Client: The target is a helix-turn-helix transcriptional regulator from Halobacteria: MNDLTGFQRDLLFVCAGHDHPSGQDIKAHIEEYLGGEVNNGRLYPNLDILVEAGLVEKGTLDQRTNYYELTEEGRRAIRQRWAWERRQHSRASDARSDNTVGSSAD

The starting antibody Fv, numbered sequentially along each chain, is: VH: QVQLVQSGAELKKPGSSVKVSCKASGYTFTNAAINWVKQAPGQGLEWIGRIAALNDITHYNQDFKDKATLTVDKSTNTAYMELSSLRSEDTAVYYCARSRSLDLIDWGQGTLVTVSS VL: DIQMTQSPSTLSASVGDRVTITCKASENINYLLSWYQQKPGKAPKLLIYGASTLQTGVPSRFSGSGSGTDFTLTISSLQPDDFATYYCGQYSKLINTFGQGTKVEVK

Here is the predicted structure of the unmutated complex.
Amino acid sequence: MNDLTGFQRDLLFVCAGHDHPSGQDIKAHIEEYLGGEVNNGRLYPNLDILVEAGLVEKGTLDQRTNYYELTEEGRRAIRQRWAWERRQHSRASDARSDNTVGSSAD
Amino acid sequence: QVQLVQSGAELKKPGSSVKVSCKASGYTFTNAAINWVKQAPGQGLEWIGRIAALNDITHYNQDFKDKATLTVDKSTNTAYMELSSLRSEDTAVYYCARSRSLDLIDWGQGTLVTVSS
Amino acid sequence: DIQMTQSPSTLSASVGDRVTITCKASENINYLLSWYQQKPGKAPKLLIYGASTLQTGVPSRFSGSGSGTDFTLTISSLQPDDFATYYCGQYSKLINTFGQGTKVEVK
């Protein structure tokens, strides 16, 4: 995830969550998440950046349609980001528990 | 305007190494990979490999994995290719090229590396 | 690796001729093919990508066609500037490969 924009990171996670998504499939999913339109002039250059970074591989569904799939490096990057995020969330929860005389119920 | 400017010609002895540079300008360096291509005298093009400027991820042609080492310096927008254990077969013009979704859209002027006894 | 085979290796032509160069991939690469032009002492230049899309600034006499394994570059009316060597290159995988080249020379 180093040096990715938030939008590029979100695109990478959309690629992770779907089986052989087309560019238009990715567009639909990212628009649902953001709650607004994403034009092709923003979408496709950023997918190309993920391909150029070695995180996504472009394949072909049919004569007109490409799909975008995580590389091994892309999958590793997702796992590493997820682990880091869990650690940050756990630290926040631990800090709140320490500041309150609270229980440590599971 | 995209430009890829390569270092000058090199004359090397067998067994030595060489490091060719490729300085990029006119685009966001981390948005694209830099590729390297060999062209031996009178021969066709042979892809050596590519390095992603964003994260240093590399992909190599298997024929070059023990010959070439690709690096980048993001602070100077410069890519490097080091060729080791030089032999006469390594005599060639070497090009750097910027890719776009892996097609090679912008090319450097080439660097002649000559390996002679 | 995906092997790319061009034919012919050399082609003699006159100005005004229609020139056709073919490229065959050892496996399905769909549309992920580019055509390059190279003149002596110069770097290659991208002409066509995605099998049929003209790169900006390339004359319309150049066209590309094909998909899957069989691809064609066509020059509809050869000009003096078009005597050069032409390469196909596939980019369907993380590894790029080139055809061996086709030299178009004066008849």
């Amino acid at each position: 995830m180093n040096d990715l924009t938030g939008f590029q990171r979100d695109l990478l996670f959309v690629c992770a969550g779907h089986d052989h998504p087309s560019g238009q499939d990715i567009k639909a999913h990212i628009e649902e998440y953001l709650g607004g339109e994403v034009n092709n002039g923003r979408l496709y250059p950023n997918l190309d950046i993920l391909v150029e970074a070695g995180l996504v591989e472009k394949g072909t569904l049919d004569q007109r349609t490409n799909y975008y799939e995580l590389t091994e490096e892309g999958r590793r990057a997702i796992r590493q980001r997820w682990a880091w995020e869990r650690r940050q969330h756990s630290r926040a929860s631990d800090a709140r528990s320490d500041n309150t005389v609270g229980s440590s119920a599971d | 305007q995209v430009q890829l400017v390569q270092s000058g010609a090199e004359l090397k002895k067998p067994g030595s190494s060489v490091k060719v540079s490729c300085k990029a300008s006119g685009y966001t360096f981390t948005n694209a990979a830099i590729n390297w291509v060999k062209q031996a005298p009178g021969q066709g093009l042979e892809w050596i490999g590519r390095i992603a400027a964003l994260n240093d991820i590399t992909h190599y042609n298997q024929d070059f994995k023990d010959k070439a080492t690709l690096t980048v310096d993001k602070s100077t927008n410069t890519a490097y290719m080091e060729l080791s254990s030089l032999r006469s077969e390594d005599t060639a013009v070497y090009y750097c090229a910027r890719s776009r979704s892996l097609d090679l859209i912008d090319w450097g002027q080439g660097t002649l590396v000559t390996v002679s006894s | 690796d995906i092997q790319m085979t061009q034919s012919p290796s050399t082609l003699s032509a006159s100005v005004g001729d229609r020139v056709t160069i073919t490229c065959k991939a050892s496996e399905n690469i769909n549309y992920l093919l580019s055509w390059y032009q190279q003149k002596p002492g110069k770097a290659p230049k991208l002409l066509i990508y995605g099998a049929s899309t003209l790169q900006t600034g390339v004359p319309s006499r150049f066209s590309g066609s094909g998909s899957g394994t069989d691809f064609t570059l066509t020059i509809s009316s050869l000009q003096p500037d078009d005597f050069a060597t032409y390469y196909c290159g596939q980019y369907s995988k993380l590894i790029n490969t080139f055809g061996q080249g086709t030299k178009v020379e004066v008849k």

Where does it sit?

Consultant: The heavy chain covers the target's helical stretch from Asp48 to Ala53 and reaches Asp3, Lys58 and Glu73. The light chain meets target Thr60, Gln63 and Thr71. All structures and binding effects here are computed, not measured.

Client: Is light-chain Tyr31→Phe an upgrade or a downgrade?

Consultant: A large predicted downgrade. Tyr31, in CDR-L1, rests against target Gln63, while the Phe variant has no reliable pose. Only the hydroxyl is removed, suggesting that this polar target loop prefers a polar tip.

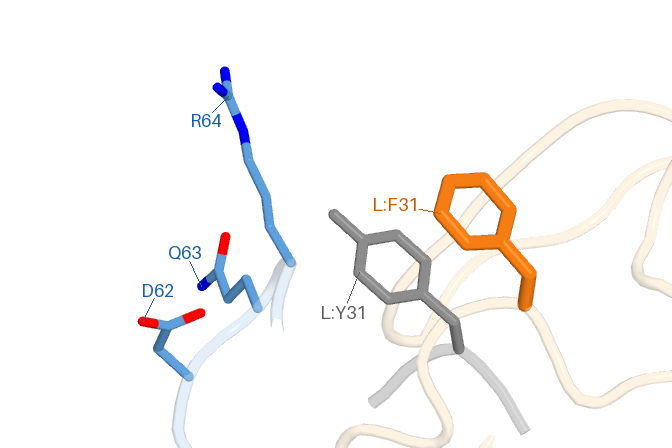
Light-chain Tyr31→Phe near target Asp62, Gln63 and Arg64, with the old side chain gray, the new one orange and target residues blue. Only one of the repeated predictions is pictured each time, with dashes for its possible hydrogen bonds; some don't hold up in repeat predictions, and the text doesn't count them.

Client: What does heavy-chain Ala33→Lys do to the complex?

Consultant: It weakens it greatly in the prediction. Ala33, in CDR-H1, hydrogen-bonds through its backbone to target Glu52. With Lys, no convincing pose emerges; its bulk may outweigh any attraction to the glutamate.

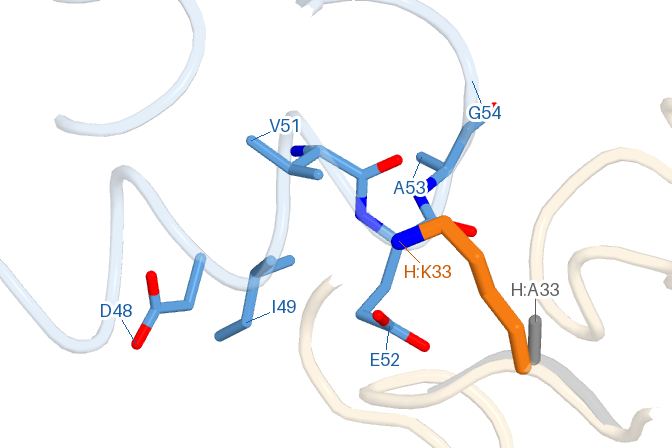
Heavy-chain Ala33→Lys laid onto the earlier pose, near target Asp48, Glu52 and Ala53.

Client: Does heavy-chain Ala52→Ser make a stronger binder?

Consultant: No, it is predicted to be far weaker. This CDR-H2 alanine lies against target Ala53, and Ser leaves the pose uncertain. A hydroxyl probably suits that small nonpolar contact poorly.

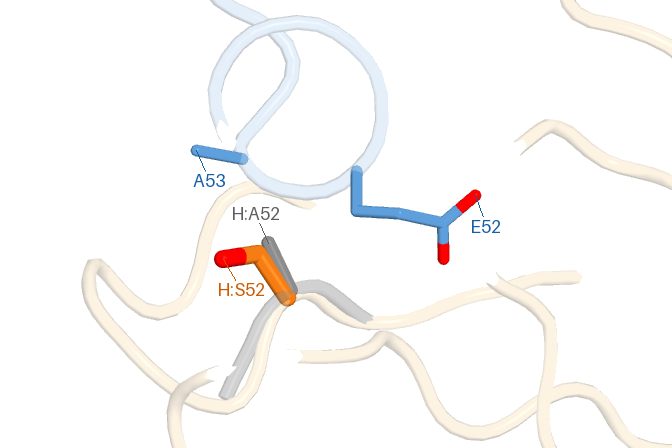
Heavy-chain Ala52→Ser laid onto the earlier pose, near target Glu52 and Ala53.

Client: Which way does heavy-chain Ala33→Met go?

Consultant: It is a large computed downgrade, with no dependable pose to show the backbone bond to target Glu52. Met is uncharged, so size looks like the problem it shares with Lys.

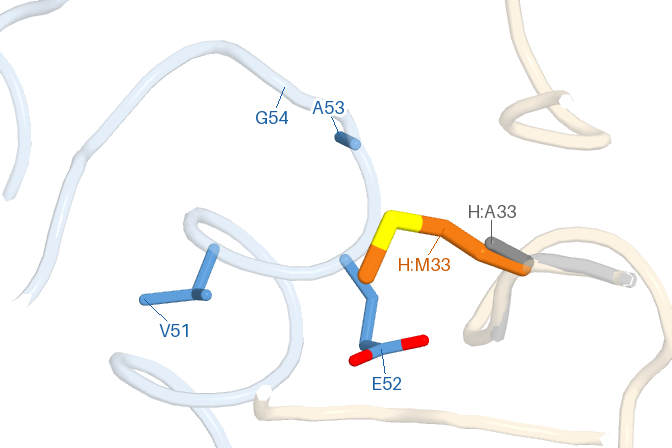
Heavy-chain Ala33→Met laid onto the earlier pose, near target Val51, Glu52 and Ala53.

Client: How does heavy-chain Asn55→Leu affect the complex?

Consultant: The modelled complex is much weaker. Asn55, in CDR-H2, hydrogen-bonds to the backbone of target Ala53. Leu is similar in size but cannot make that bond, which may be why the variant finds no settled position.

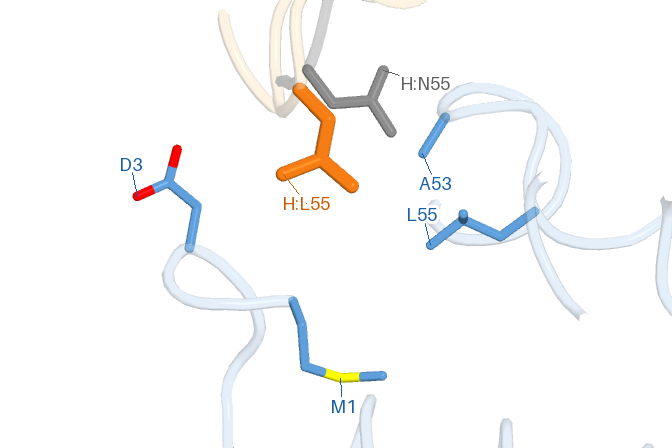
Heavy-chain Asn55→Leu near target Asp3, Ala53 and Leu55.

Client: Does heavy-chain Ile57→Gln bind more strongly than the current lead?

Consultant: No, it is expected to be weaker. Ile57, also in CDR-H2, leans on target Glu73, whereas the Gln variant cannot be placed confidently. Even beside an acid, firm hydrocarbon packing may be worth more than a flexible amide.

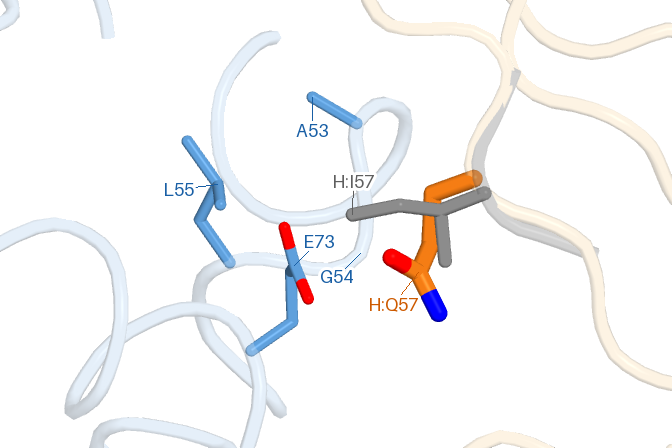
Heavy-chain Ile57→Gln near target Gly54, Leu55 and Glu73.

Client: Is light-chain Tyr31→Arg an upgrade or a downgrade?

Consultant: A predicted upgrade, and it becomes the current lead. Arg packs against target Gln63 just as Tyr does, so the contacts alone don't explain the gain. Both have the polar tip that Phe lacks, and Arg might also benefit from the nearby target Asp62.

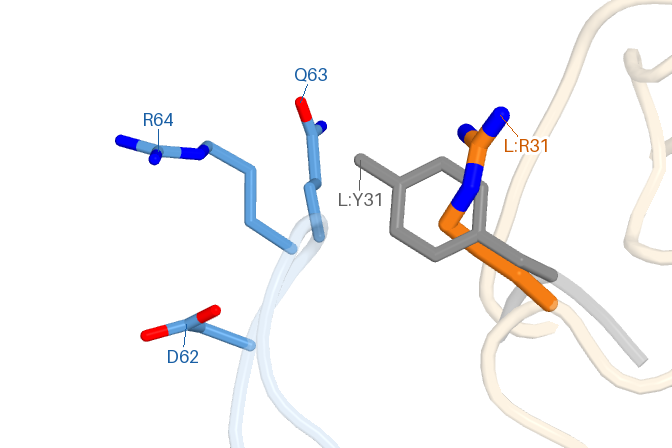
Light-chain Tyr31→Arg near target Asp62, Gln63 and Arg64.

Client: With that carried forward, what does heavy-chain Arg100→Lys do?

Consultant: It sharply weakens predicted binding. At this CDR-H3 position, either residue only grazes target Asp48 and Glu52, leaving the loss unexplained. The charge is unchanged, so perhaps arginine's broad guanidinium group helps shape the loop.

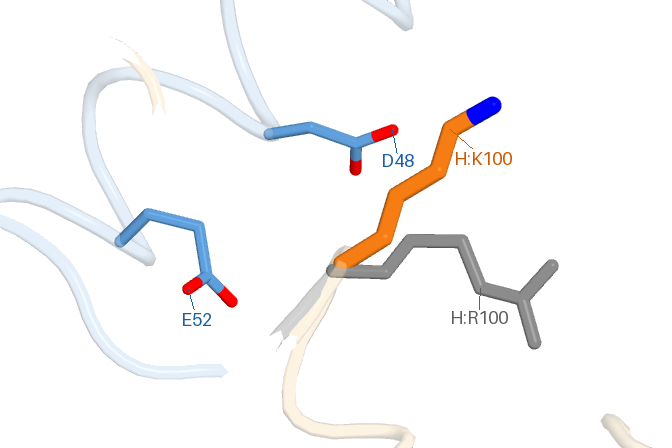
Heavy-chain Arg100→Lys near target Asp48 and Glu52.

Client: Is heavy-chain Leu54→Phe stronger than the current lead?

Consultant: No, far weaker by prediction. Leu54, in CDR-H2, nestles against target Asp3 and Ala53. Phe gives no trustworthy pose, possibly because a rigid ring is the wrong shape for that space.

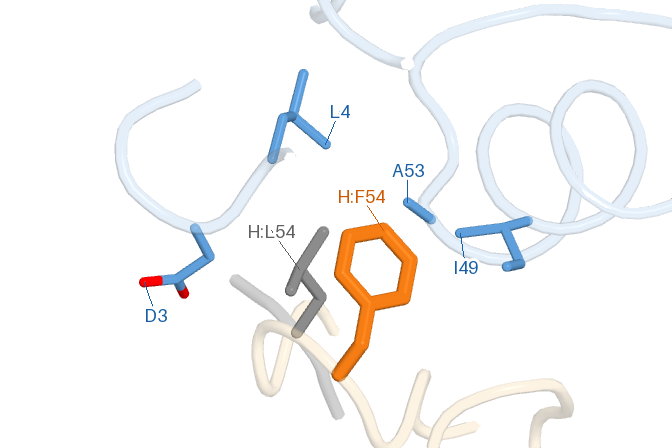
Heavy-chain Leu54→Phe near target Asp3, Leu4, Ile49 and Ala53.

Client: Is heavy-chain Ala33→Thr a step up or down?

Consultant: A large step down in the prediction. The Ala backbone bonds to target Glu52, but the Thr variant has no secure placement. Together with Lys and Met, this suggests that even modest extra bulk is too much here.

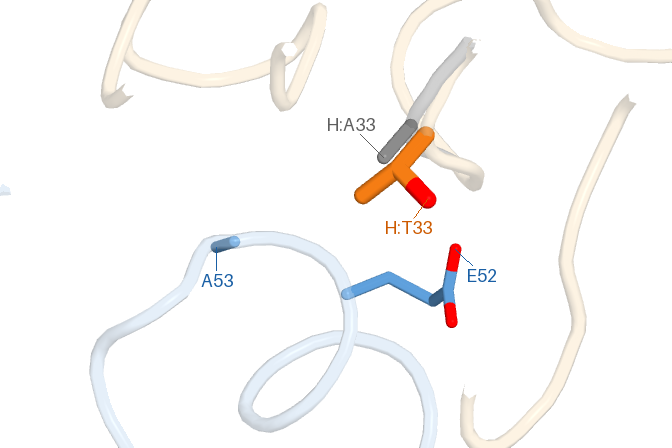
Heavy-chain Ala33→Thr laid onto the earlier pose, near target Glu52 and Ala53.

Client: What does heavy-chain Ser101→His do to binding?

Consultant: It is expected to weaken it greatly. Ser101, in CDR-H3, hydrogen-bonds to target Asp48 and Lys58, while its backbone bonds to Glu52. His yields no reliable pose; its ring probably cannot fit where the small hydroxyl does.

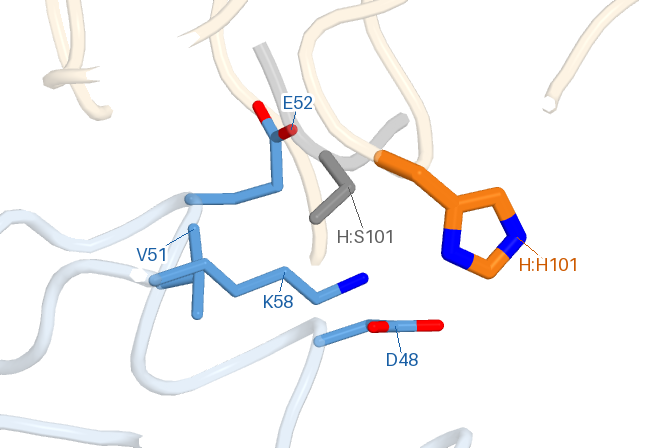
Heavy-chain Ser101→His near target Asp48, Val51, Glu52 and Lys58.

Client: Does light-chain Asn30→Gly make a stronger binder?

Consultant: Yes, it is predicted to be stronger and becomes the current lead. Asn30, in CDR-L1, touches target Thr60 and hydrogen-bonds to its backbone, whereas Gly merely brushes Thr60, Asp62 and Gln63.

New packing appears elsewhere: light-chain Leu32 against target Gly59, heavy-chain Ile57 against Gly54, and heavy-chain Ser101 against Asp48. Removing the side chain may let the antibody settle closer, repaying the lost bond.

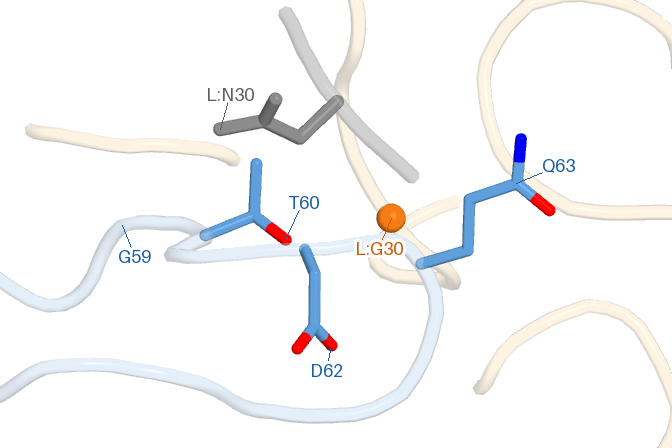
Light-chain Asn30→Gly near target Gly59, Thr60, Asp62 and Gln63.

Client: On that lead, is heavy-chain Leu54→Ile an upgrade or a downgrade?

Consultant: A large computed downgrade. Ile still meets target Asp3 and Ala53, so no missing contact accounts for it. Taken with Phe, it suggests that leucine's particular shape matters beyond being hydrophobic.

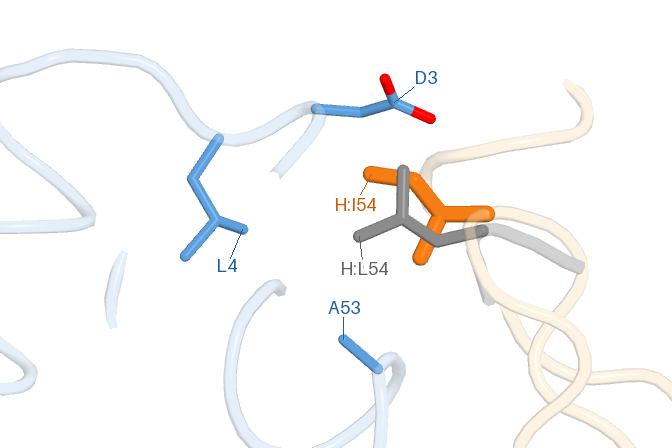
Heavy-chain Leu54→Ile near target Asp3, Leu4 and Ala53.

Client: How does heavy-chain Ser101→Tyr affect the complex?

Consultant: It greatly weakens the modelled complex and leaves the pose unresolved. Tyr keeps a hydroxyl, but at the far end of a large ring, probably beyond where Ser bonds to target Asp48 and Lys58.

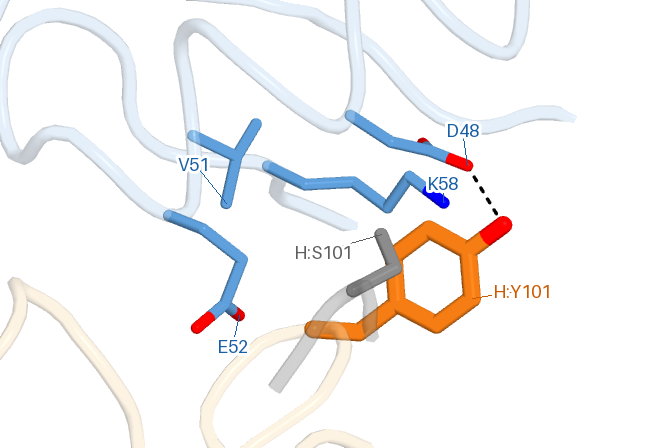
Heavy-chain Ser101→Tyr near target Asp48, Val51, Glu52 and Lys58.

Client: Is light-chain Ser92→Ala stronger than the current lead?

Consultant: No, it is predicted to be weaker. Ser92, in CDR-L3, skims target Lys58, Gly59 and Thr60. Ala skims only Lys58, and neighboring light-chain Lys93 loses its packing against target Glu57. The hydroxyl may help hold this loop along the target's strand.

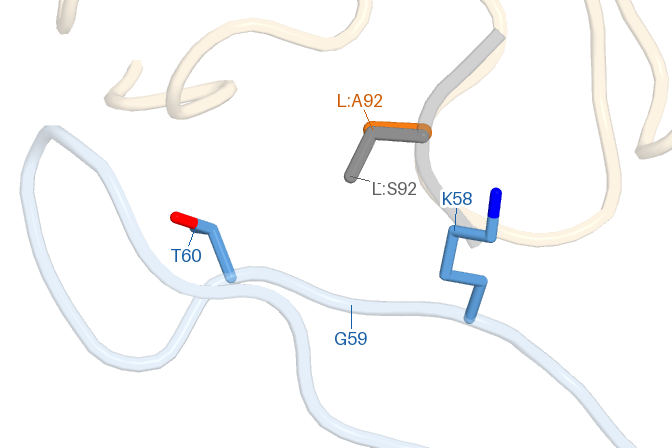
Light-chain Ser92→Ala near target Lys58, Gly59 and Thr60.

Client: Which way does heavy-chain Ser101→Thr go?

Consultant: It is a large predicted downgrade, without a credible pose. Thr could in principle match serine's bonds to target Asp48 and Lys58, but its extra methyl may crowd the site or turn the hydroxyl away. As with His and Tyr, room seems to be the limit.

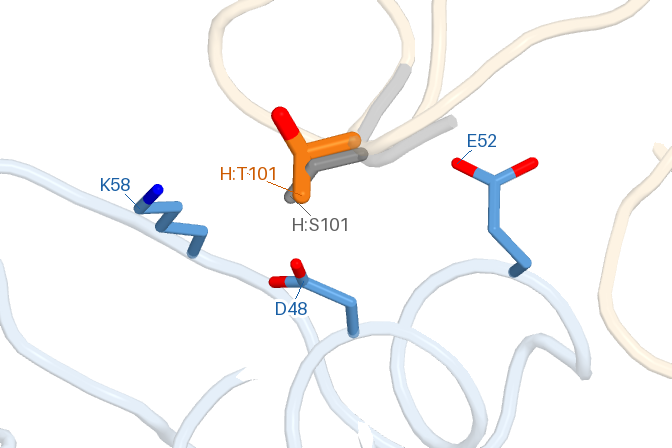
Heavy-chain Ser101→Thr near target Asp48, Glu52 and Lys58.

Client: Which design is best overall?

Consultant: The one carrying light-chain Asn30→Gly/Tyr31→Arg. It is predicted to bind far better than the start, though confidence in its interface is only moderate. Its sequence is: VH: QVQLVQSGAELKKPGSSVKVSCKASGYTFTNAAINWVKQAPGQGLEWIGRIAALNDITHYNQDFKDKATLTVDKSTNTAYMELSSLRSEDTAVYYCARSRSLDLIDWGQGTLVTVSS VL: DIQMTQSPSTLSASVGDRVTITCKASENIGRLLSWYQQKPGKAPKLLIYGASTLQTGVPSRFSGSGSGTDFTLTISSLQPDDFATYYCGQYSKLINTFGQGTKVEVK

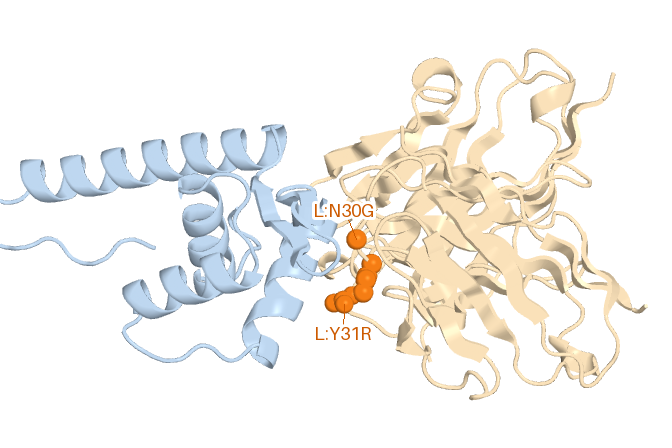
The whole final complex, with the target pale blue, the binder pale orange and the replacements at light-chain positions 30 and 31 as orange spheres.

Client: What does this target want from a binder?

Consultant: The predictions favor a close heavy-chain fit around target Glu52, which bonds to Ser99 and the backbones of Ala33, Ser101 and Leu102. On that chain, they favor small Ala at 33 and 52, Ser at 101 for target Asp48 and Lys58, and Arg at 100. Leu54 and Ile57 supply aliphatic packing, and Asn55 a polar bond to the target backbone. Heavy-chain Lys74 forms a salt bridge with target Asp3, though no trial tests it.

On the light chain, they favor Gly at 30, a long, polar-tipped Arg at 31, and Ser at 92, beside the Lys93 that lies along target Glu57 and Lys58. Arg31 ends up near the like-charged target Arg64, so it may not be ideal.

They argue against added bulk at heavy-chain 33 and 101, polar replacements at heavy-chain 52 and 57, and stripping the polar group from heavy-chain 55 or light-chain 31 and 92. Even conservative swaps such as Leu to Ile, Arg to Lys and Ser to Thr carry a large predicted cost at this heavy-chain interface.